# Shaping a minibinder against Copper resistance B

The binder covers a patch of Copper resistance B built from strands and loops, where aromatic and other nonpolar side chains lie among charged ones and exposed backbone. It is a helical minibinder of 88 residues that meets this surface mainly through its first helix, its third helix and the loop that follows.

Target sequence: MSCIRSLVAVSFLASIGFSTAVTAQEMISDTTARKQPLTTWGVQFEEFEYRYSDDDEELGVWNADAFYGTDDFKIRLLTTGEYEIQEQAYETLENQLVGQIPISKFFDAKAGVRFDTPEGPDRTYAVLGVAGLAPQWFEIDANLYVSKDGDTSAELDAEYELLFTNYWILAATLDASVAFSEDEEIGVGKGLVSTETGLRLSYDLIDRAFSPYVGVVHERKYGDSADLAEAGGGGTEDWFAVIGARIAF

Starting binder: MLTEEQEAERDAADREALERVFDYLKGENDEDPDDLIDLLLERIRNGSAQFRKGLRFVLPRVFFLDDYDEEDRQMKAEFIERIIEAIR

Predicted complex (target, then binder):
């Protein structure tokens, strides 16, 4: 069974008092009227997509988050998962709850907890990471994870957008996972665990609130993690055609 | 068509403009907001297509706290409104 890439239903944490995404117009209105710290919130799906593999596998995949707080401190709930449609089971399911603060003009630090549930052995990790916009317009999200048993890993997510127009956008993504200790029960070997790369062509609608896309994704496992996957009867490399949307509230 | 070095110079100018806007909104410089708007309009015309993404990335990272006086908040709100109008 796979390593750590996942997707989760957003449980609508925004529904606990937040029903709309923050817009630039709402930010202006709030900053001009308030005498106390401006609190904002938002919900977005970076990915809400269907994948079809060259092995006829069908996946439902999402990567979503919600945040609440001020520009100096936010709480963020992140949810990612992969749902195997034919098997009606999660390949992965991951939730994170983090606090985040700005550490520079273009980068935030974050710390919190990650829960991998409900399929397979549950795992809980402490999270420490950074996210931001690098000088070459790469969006970077880099995280360290430490389990309750002391197993450690790191993950790097990077995205680059080629803007043919303000609305037609080609996004290239890289997701890479490395383990500094093994966890064979969940199929994780020491060393490079996996990569996921993607290329998605999107069209921005409703001022970027809804951006449908099509694309291709490549997933690959490496080293001992690939060996564990093969021993479990799984594959180590997949190509997917994808269709989905980025959504923001 | 720009060379690789010309693209790097354009991206650096765009990044510098974003940093100056960030610093102004956080109160870390005292630049004239009219000069900053002129800079932004110039970068919108001459910068990379991704400059608008950079502006949209900067705005949510700068919200005013209660330690700003009312006059500063009003000035920053008007500046943000002008940015939004410029990238609409």
């Amino acid at each position: 069974m796979s390593c750590i890439r996942s997707l989760v239903a957003v449980s609508f944490l925004a529904s606990i008092g937040f029903s709309t995404a923050v817009t630039a117009q709402e930010m202006i209105s709030d900053t001009t009227a308030r005498k106390q710290p401006l609190t904002t919130w938002g919900v977005q799906f970076e990915e809400f997509e269907y994948r079809y593999s060259d092995d006829d596998e069908e996946l439902g995949v999402w990567n979503a988050d919600a945040f609440y707080g001020t520009d100096d401190f936010k709480i963020r709930l992140l949810t990612t998962g992969e749902y195997e449609i034919q098997e009606q089971a999660y390949e992965t399911l991951e939730n994170q709850l983090v606090g985040q603060i700005p550490i520079s003009k273009f980068f935030d630090a974050k710390a919190g907890v990650r829960f991998d549930t409900p399929e397979g052995p549950d795992r809980t990790y402490a999270v420490l990471g950074v996210a931001g916009l690098a000088p070459q317009w790469f969006e970077i999200d880099a995280n360290l994870y430490v389990s309750k048993d002391g197993d450690t890993s790191a993950e790097l997510d990077a995205e680059y957008e080629l803007l043919f127009t303000n609305y037609w956008i080609l996004a290239a993504t890289l997701d890479a996972s490395v383990a500094f200790s093994e966890d064979e029960e969940i199929g994780v070997g020491k060393g490079l665990v996996s990569t996921e790369t993607g290329l998605r062509l999107s069209y921005d609608l409703i001022d970027r609130a809804f951006s449908p896309y099509v694309g291709v994704v490549h997933e690959r496992k490496y080293g001992d993690s690939a060996d564990l996957a093969e021993a479990g009867g799984g594959g180590t490399e997949d190509w997917f055609a994808v269709i989905g949307a980025r959504i923001a509230f | 068509m720009l060379t690789e070095e010309q693209e790097a110079e354009r991206d650096a100018a765009d990044r510098e403009a974003l940093e100056r806007v960030f610093d102004y909104l956080k109160g870390e410089n005292d630049e004239d907001p009219d000069d900053l708007i002129d800079l932004l309009l110039e970068r919108i015309r001459n910068g990379s297509a991704q400059f608008r993404k950079g502006l949209r990335f900067v705005l949510p990272r700068v919200f005013f706290l209660d330690d700003y006086d009312e006059e500063d908040r009003q000035m920053k709100a008007e500046f943000i409104e002008r940015i939004i109008e410029a990238i609409r």

All structures and effects on binding described here come from computer prediction, with none measured in a laboratory. Each design makes its swaps in the reference, the best binder so far, and is compared with it.

## 1. What does swapping lysine 26 to glutamate do?

Prediction: The swap destabilizes the complex, and the reference stays. Lys26, in the binder's first helix, forms salt bridges with the target's Asp71 and Asp72. Glutamate would put a negative charge beside those acids, so repulsion is a plausible cause, although the variant has no reliable pose to inspect.

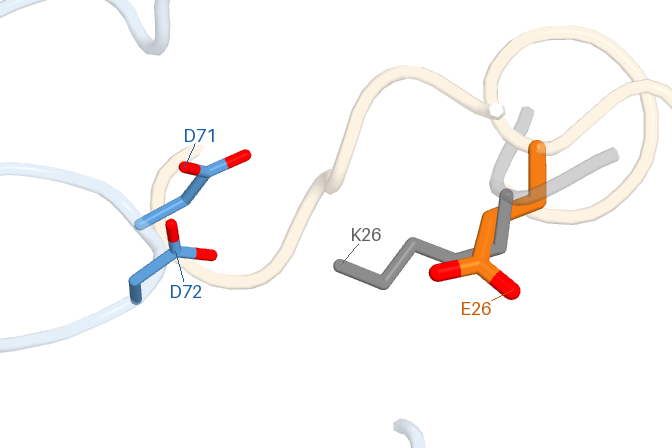
Lysine 26 to glutamate near Asp71 and Asp72, with the old side chain gray, the new one orange and target residues blue. Throughout, dashed lines are the polar contacts of just the one model drawn; the description keeps to bonds found in a majority of the models.

## 2. How does phenylalanine 57 to leucine fare?

Prediction: This design is expected to form a less stable complex and is set aside. From the third helix, the binder's Phe57 rests against the target's Phe106, Gly132 and Leu133. Leucine is also nonpolar, but may not fill the space as a flat ring does. Its placement remains uncertain.

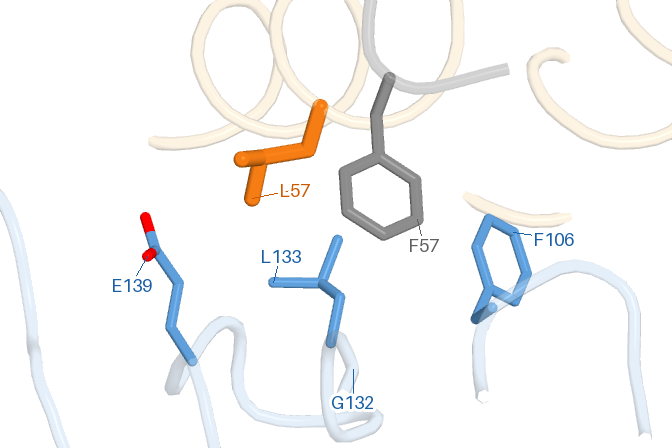
Phenylalanine 57 to leucine, with the target's Phe106, Gly132, Leu133 and Glu139.

## 3. What follows from aspartate 23 to glutamine?

Prediction: The complex is destabilized, leaving the reference in place. Asp23, on the binder's first helix, makes a salt bridge with the target's Lys105. Glutamine can hydrogen bond but has no charge, which may be why the binder no longer finds a convincing position.

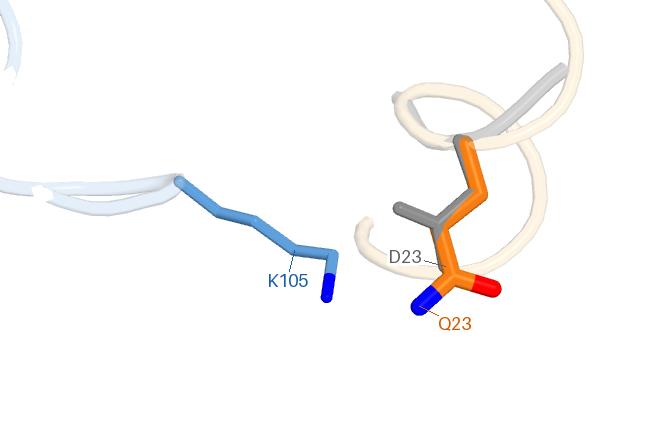
Aspartate 23 to glutamine beside the target's Lys105, with the variant laid onto the earlier pose.

## 4. What is the effect of glutamate 19 to arginine?

Prediction: Reversing this charge destabilizes the modelled complex, so the swap is dropped. The binder's Glu19 lies against the target's Lys105 and Phe106, a turn away from position 23. Arginine could repel that lysine or crowd the site, but the pose is too doubtful to tell.

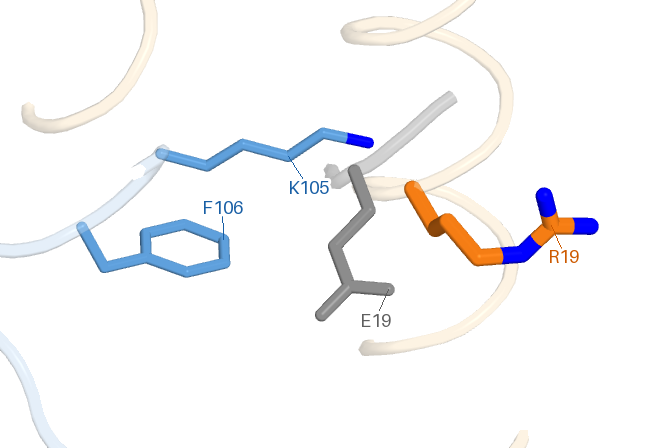
Glutamate 19 to arginine, with the target's Lys105 and Phe106.

## 5. How does phenylalanine 57 to tyrosine compare?

Prediction: Tyrosine destabilizes the complex and is not kept. It preserves the ring that meets the target's Phe106, Gly132 and Leu133, yet gives no dependable pose. The added hydroxyl may be too bulky or polar here. Together with leucine, this suggests a site that is particular about shape.

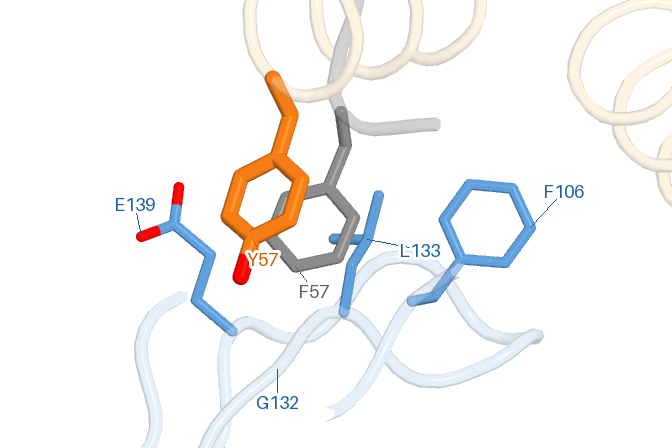
Phenylalanine 57 to tyrosine, with the target's Phe106, Gly132, Leu133 and Glu139.

## 6. What happens with aspartate 23 to threonine?

Prediction: Computed stability falls, and the reference is unchanged. Threonine cannot replace the salt bridge to the target's Lys105, and the docking becomes uncertain. It differs from glutamine in size and shape, so the missing negative charge is the simplest explanation for both results.

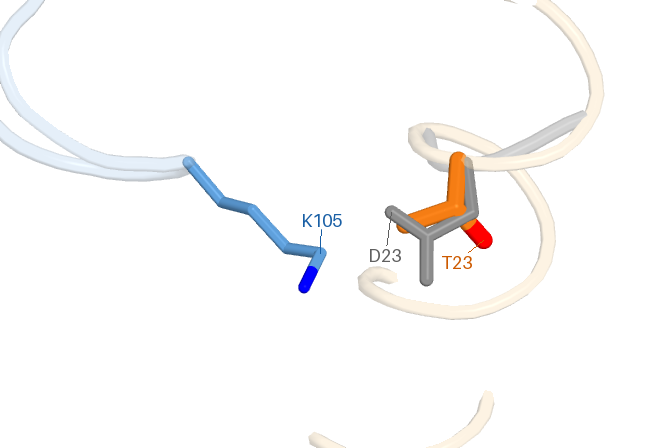
Aspartate 23 to threonine beside the target's Lys105, with the variant laid onto the earlier pose.

## 7. What comes of arginine 15 to tyrosine, lysine 26 to glutamine and alanine 49 to methionine?

Prediction: Together they destabilize the complex, and none is retained. The binder's Arg15, in the first helix, lies against the target's Phe106 and Pro135 and hydrogen bonds to the backbone of Leu133 and Ala134. The design gives up that arginine and the charge on Lys26, while enlarging Ala49, which only grazes the target's Leu163. No trustworthy pose emerges, and the swaps cannot be judged separately.

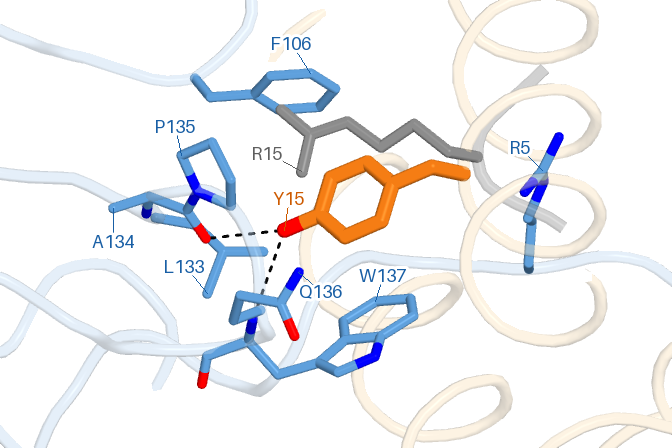
Arginine 15 to tyrosine, with target residues including Phe106, Leu133, Ala134, Pro135 and Trp137.

## 8. What about arginine 15 to alanine, glutamine 50 to phenylalanine and glutamate 81 to threonine?

Prediction: This combination destabilizes the complex and is left behind. Alanine removes most of the binder's side chain at position 15. Gln50, in the third helix, touches the target's Trp137 and hydrogen bonds to the Glu161 backbone, a bond that a phenyl ring cannot make. The binder's Glu81 has no lasting target contact. Either interface swap could matter, but the variant cannot be placed with confidence.

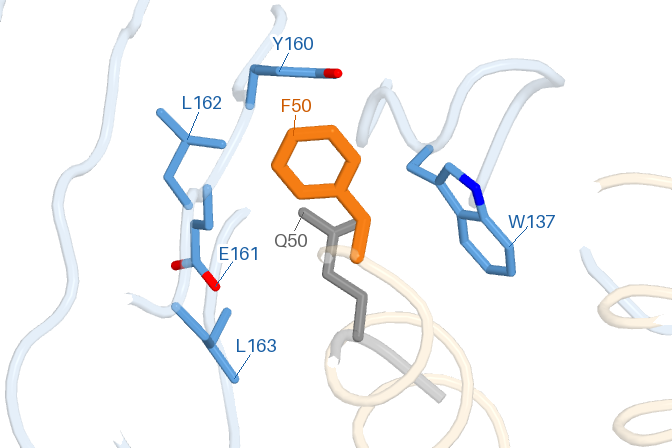
Glutamine 50 to phenylalanine, with the target's Trp137 and Tyr160 through Leu163.

## 9. What does phenylalanine 64 to glycine do?

Prediction: Stability is about the same, so the reference stands. The binder's Phe64, in the loop after the third helix, only brushes the target's Pro37, Leu38 and Asp71. With glycine the pose shifts and the backbone here hydrogen bonds to Asp71, while the binder's Lys26 loses its salt bridges. The ring appears dispensable in this setting, and so do those bridges.

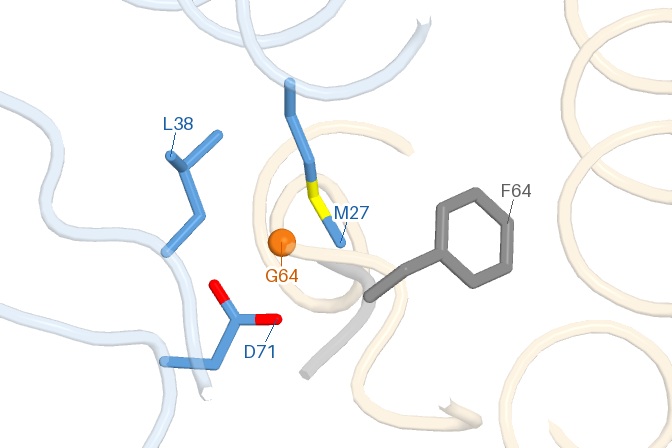
Phenylalanine 64 to glycine near the target's Met27, Leu38 and Asp71, with the old binder laid onto the new pose.

## 10. How does phenylalanine 22 to tyrosine fare?

Prediction: The swap strongly stabilizes the modelled complex, and this design becomes the reference. Both rings, on the binder's first helix, lie against the target's Lys105. The pose shifts, the backbone of the binder's Arg88 gains a hydrogen bond to the target's Asn166, and Lys26 loses its bridge to the target's Asp71. A hydroxyl may suit the polar surroundings of a lysine, but the contacts do not explain so large a gain.

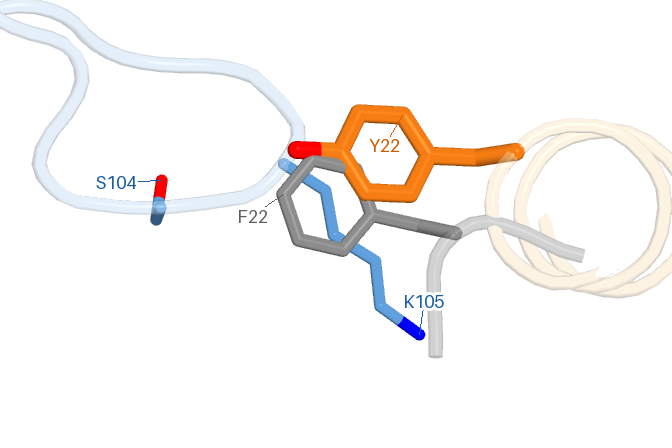
Phenylalanine 22 to tyrosine, with the target's Ser104 and Lys105.

## 11. What follows from arginine 15 to lysine, tyrosine 68 to threonine and isoleucine 80 to threonine?

Prediction: The trio destabilizes the complex and is discarded. In a shifted pose, the binder's Lys15 keeps the charge but loses arginine's hydrogen bonds, and scarcely reaches the target's Phe106. The binder's loop residue Tyr68 contacts the target's Lys35 and the Gln36 backbone, whereas threonine meets Ala33 instead. Position 80 makes no steady contact either way. Shorter reach at 15 and 68 is a likely cause, though neither swap is isolated.

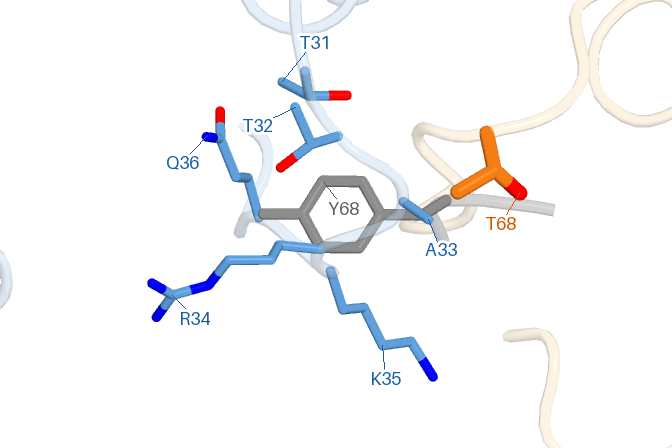
Tyrosine 68 to threonine, with the target's Thr31 through Gln36.

## 12. What is the effect of phenylalanine 57 to isoleucine?

Prediction: Isoleucine greatly destabilizes the complex, and the Tyr22 reference holds. The ring's fit against the target's Phe106, Gly132 and Leu133 gives way to an unresolved pose. Isoleucine branches close to the backbone and probably cannot cover the same area. As with leucine, being nonpolar seems insufficient.

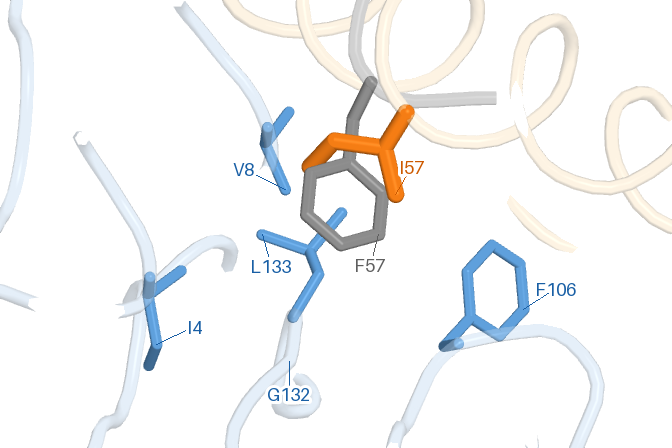
Phenylalanine 57 to isoleucine, with target residues including Phe106, Gly132 and Leu133.

## 13. What happens with proline 60 to aspartate?

Prediction: This swap is expected to stabilize the complex and joins Tyr22 in the reference. Neither residue has a steady target contact, but the pose shifts and the binder's Gln50 gains a hydrogen bond to the target's Tyr160. The effect is probably indirect: proline constrains the backbone, and replacing it may let the third helix settle differently.

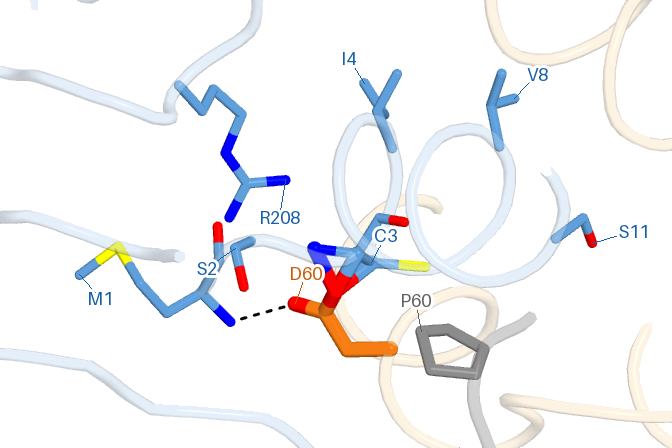
Proline 60 to aspartate, with target residues including Met1 through Ile4 and Arg208.

## 14. What comes of tyrosine 22 to aspartate, phenylalanine 57 to valine and arginine 61 to lysine?

Prediction: The complex is sharply destabilized, and the reference remains. The binder loses the rings at 22 and 57 along with Arg61. From the third helix, this arginine lies along the target's Lys105, Phe106 and Phe107, hydrogen bonds to the backbone of Ser104, Lys105 and Phe107, and forms a salt bridge with Asp108. Lysine is unlikely to reproduce that network. No credible pose results, and the loss cannot be assigned to one swap.

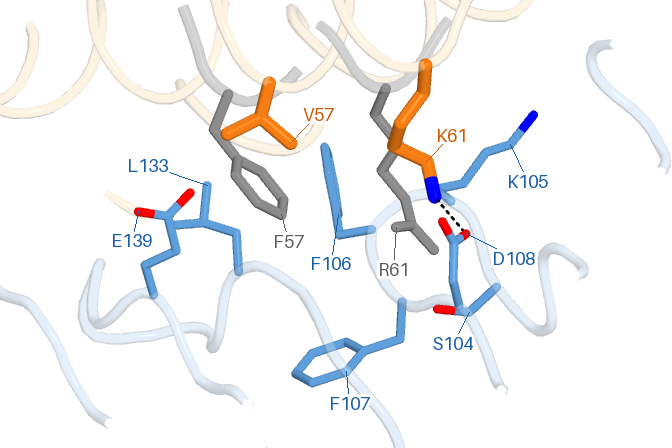
Arginine 61 to lysine and phenylalanine 57 to valine, with target residues including Ser104 through Asp108 and Leu133.

## 15. What about arginine 15 to tryptophan, phenylalanine 51 to isoleucine and phenylalanine 64 to glutamate?

Prediction: These swaps stabilize the computed complex, and all three enter the reference. The binder's Trp15 trades arginine's hydrogen bonds for broad packing on the target's Phe106, Leu133, Ala134, Pro135 and Trp137. Position 51, in the third helix, only skims Trp137 before and after.

The binder's Phe64 has by now settled against the target's Leu38, Thr39, Thr40 and Thr70. Glu64 instead meets Pro37 and Asp71 and hydrogen bonds to the Leu38 backbone. It keeps the backbone bond to Asp71, though its charge sits near that acid and Asp72.

As the pose shifts, the binder's Tyr22 gains contact with the target's Phe106. Glu19 leaves the target's Lys105, Lys26 loses its bridge to Asp72, and Gln50 loses its bond to Tyr160. The new packing may outweigh these losses, but no single swap can be credited.

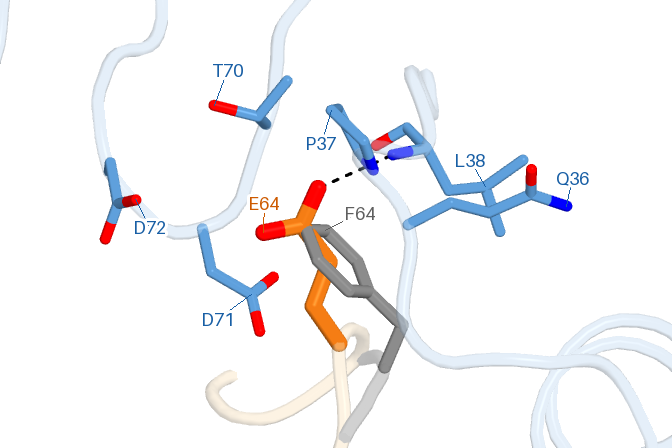
Phenylalanine 64 to glutamate near the target's Pro37, Leu38, Asp71 and Asp72, with the old binder laid onto the new pose.

## 16. How does leucine 65 to phenylalanine fare?

Prediction: The larger side chain destabilizes the complex and is not adopted. The binder's loop residue Leu65 grazes the target's Lys35, while phenylalanine just reaches Thr40 and Asp71. The binder shifts, parting its Val58 from the target's Phe106 and its Phe63 from Thr40. The ring seems to disturb existing packing while adding little.

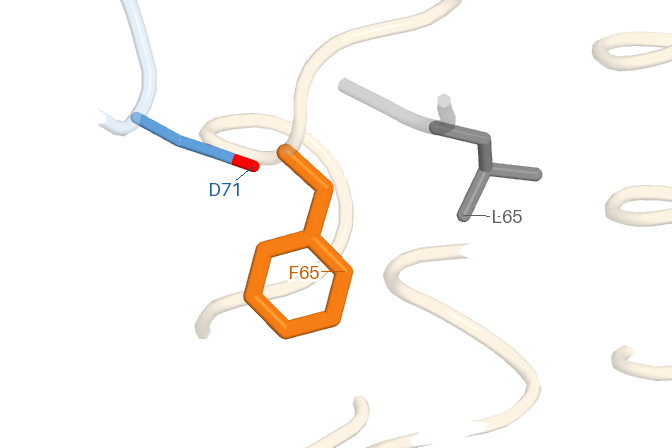
Leucine 65 to phenylalanine near the target's Asp71, with the old binder laid onto the new pose.

## What does this target want from a binder?

Design 15 is the best overall, carrying Trp15, Tyr22, Ile51, Asp60 and Glu64. It is predicted to form a far more stable complex than the starting binder, with a confidently modelled interface.

Final binder: MLTEEQEAERDAADWEALERVYDYLKGENDEDPDDLIDLLLERIRNGSAQIRKGLRFVLDRVFELDDYDEEDRQMKAEFIERIIEAIR

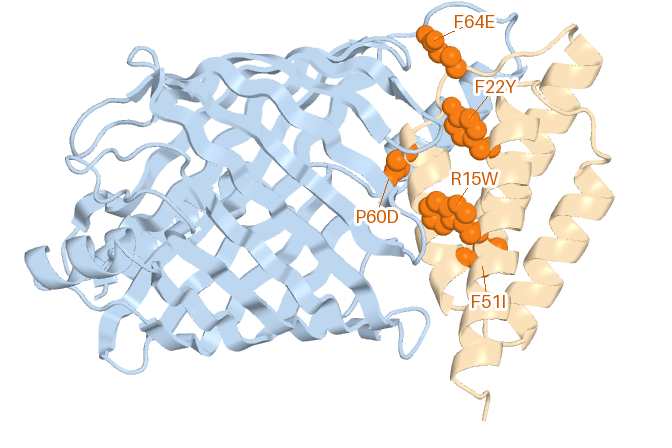
The final complex, with the target pale blue, the binder pale orange and side chains that differ from the start as orange spheres.

The predictions favor nonpolar and aromatic cover around the target's Phe106 and Trp137, supplied by the binder's Trp15, Leu18, Tyr22, Phe57 and Val58. Tyrosine at 22 gives the largest predicted gain, and position 57 prefers phenylalanine to every alternative tried. Tryptophan at 15 has support only as part of a combination.

Around that core, they favor acidic binder residues at 19 and 23, near the target's Lys105. The binder's Arg61 ties into the target's backbone and Asp108, Lys53 pairs with Glu139, and Gln50 bonds to the Glu161 backbone, although none of these is tested alone. The loop holds the target's Asp71 through the backbone of binder residues 63 and 64, and aspartate is preferred to proline at 60.

The predictions argue against aliphatic residues or tyrosine at binder position 57, neutral residues at 23, arginine at 19 and phenylalanine at 65. Glutamate at 26 is also disfavored, even though the final design manages without the salt bridges of Lys26.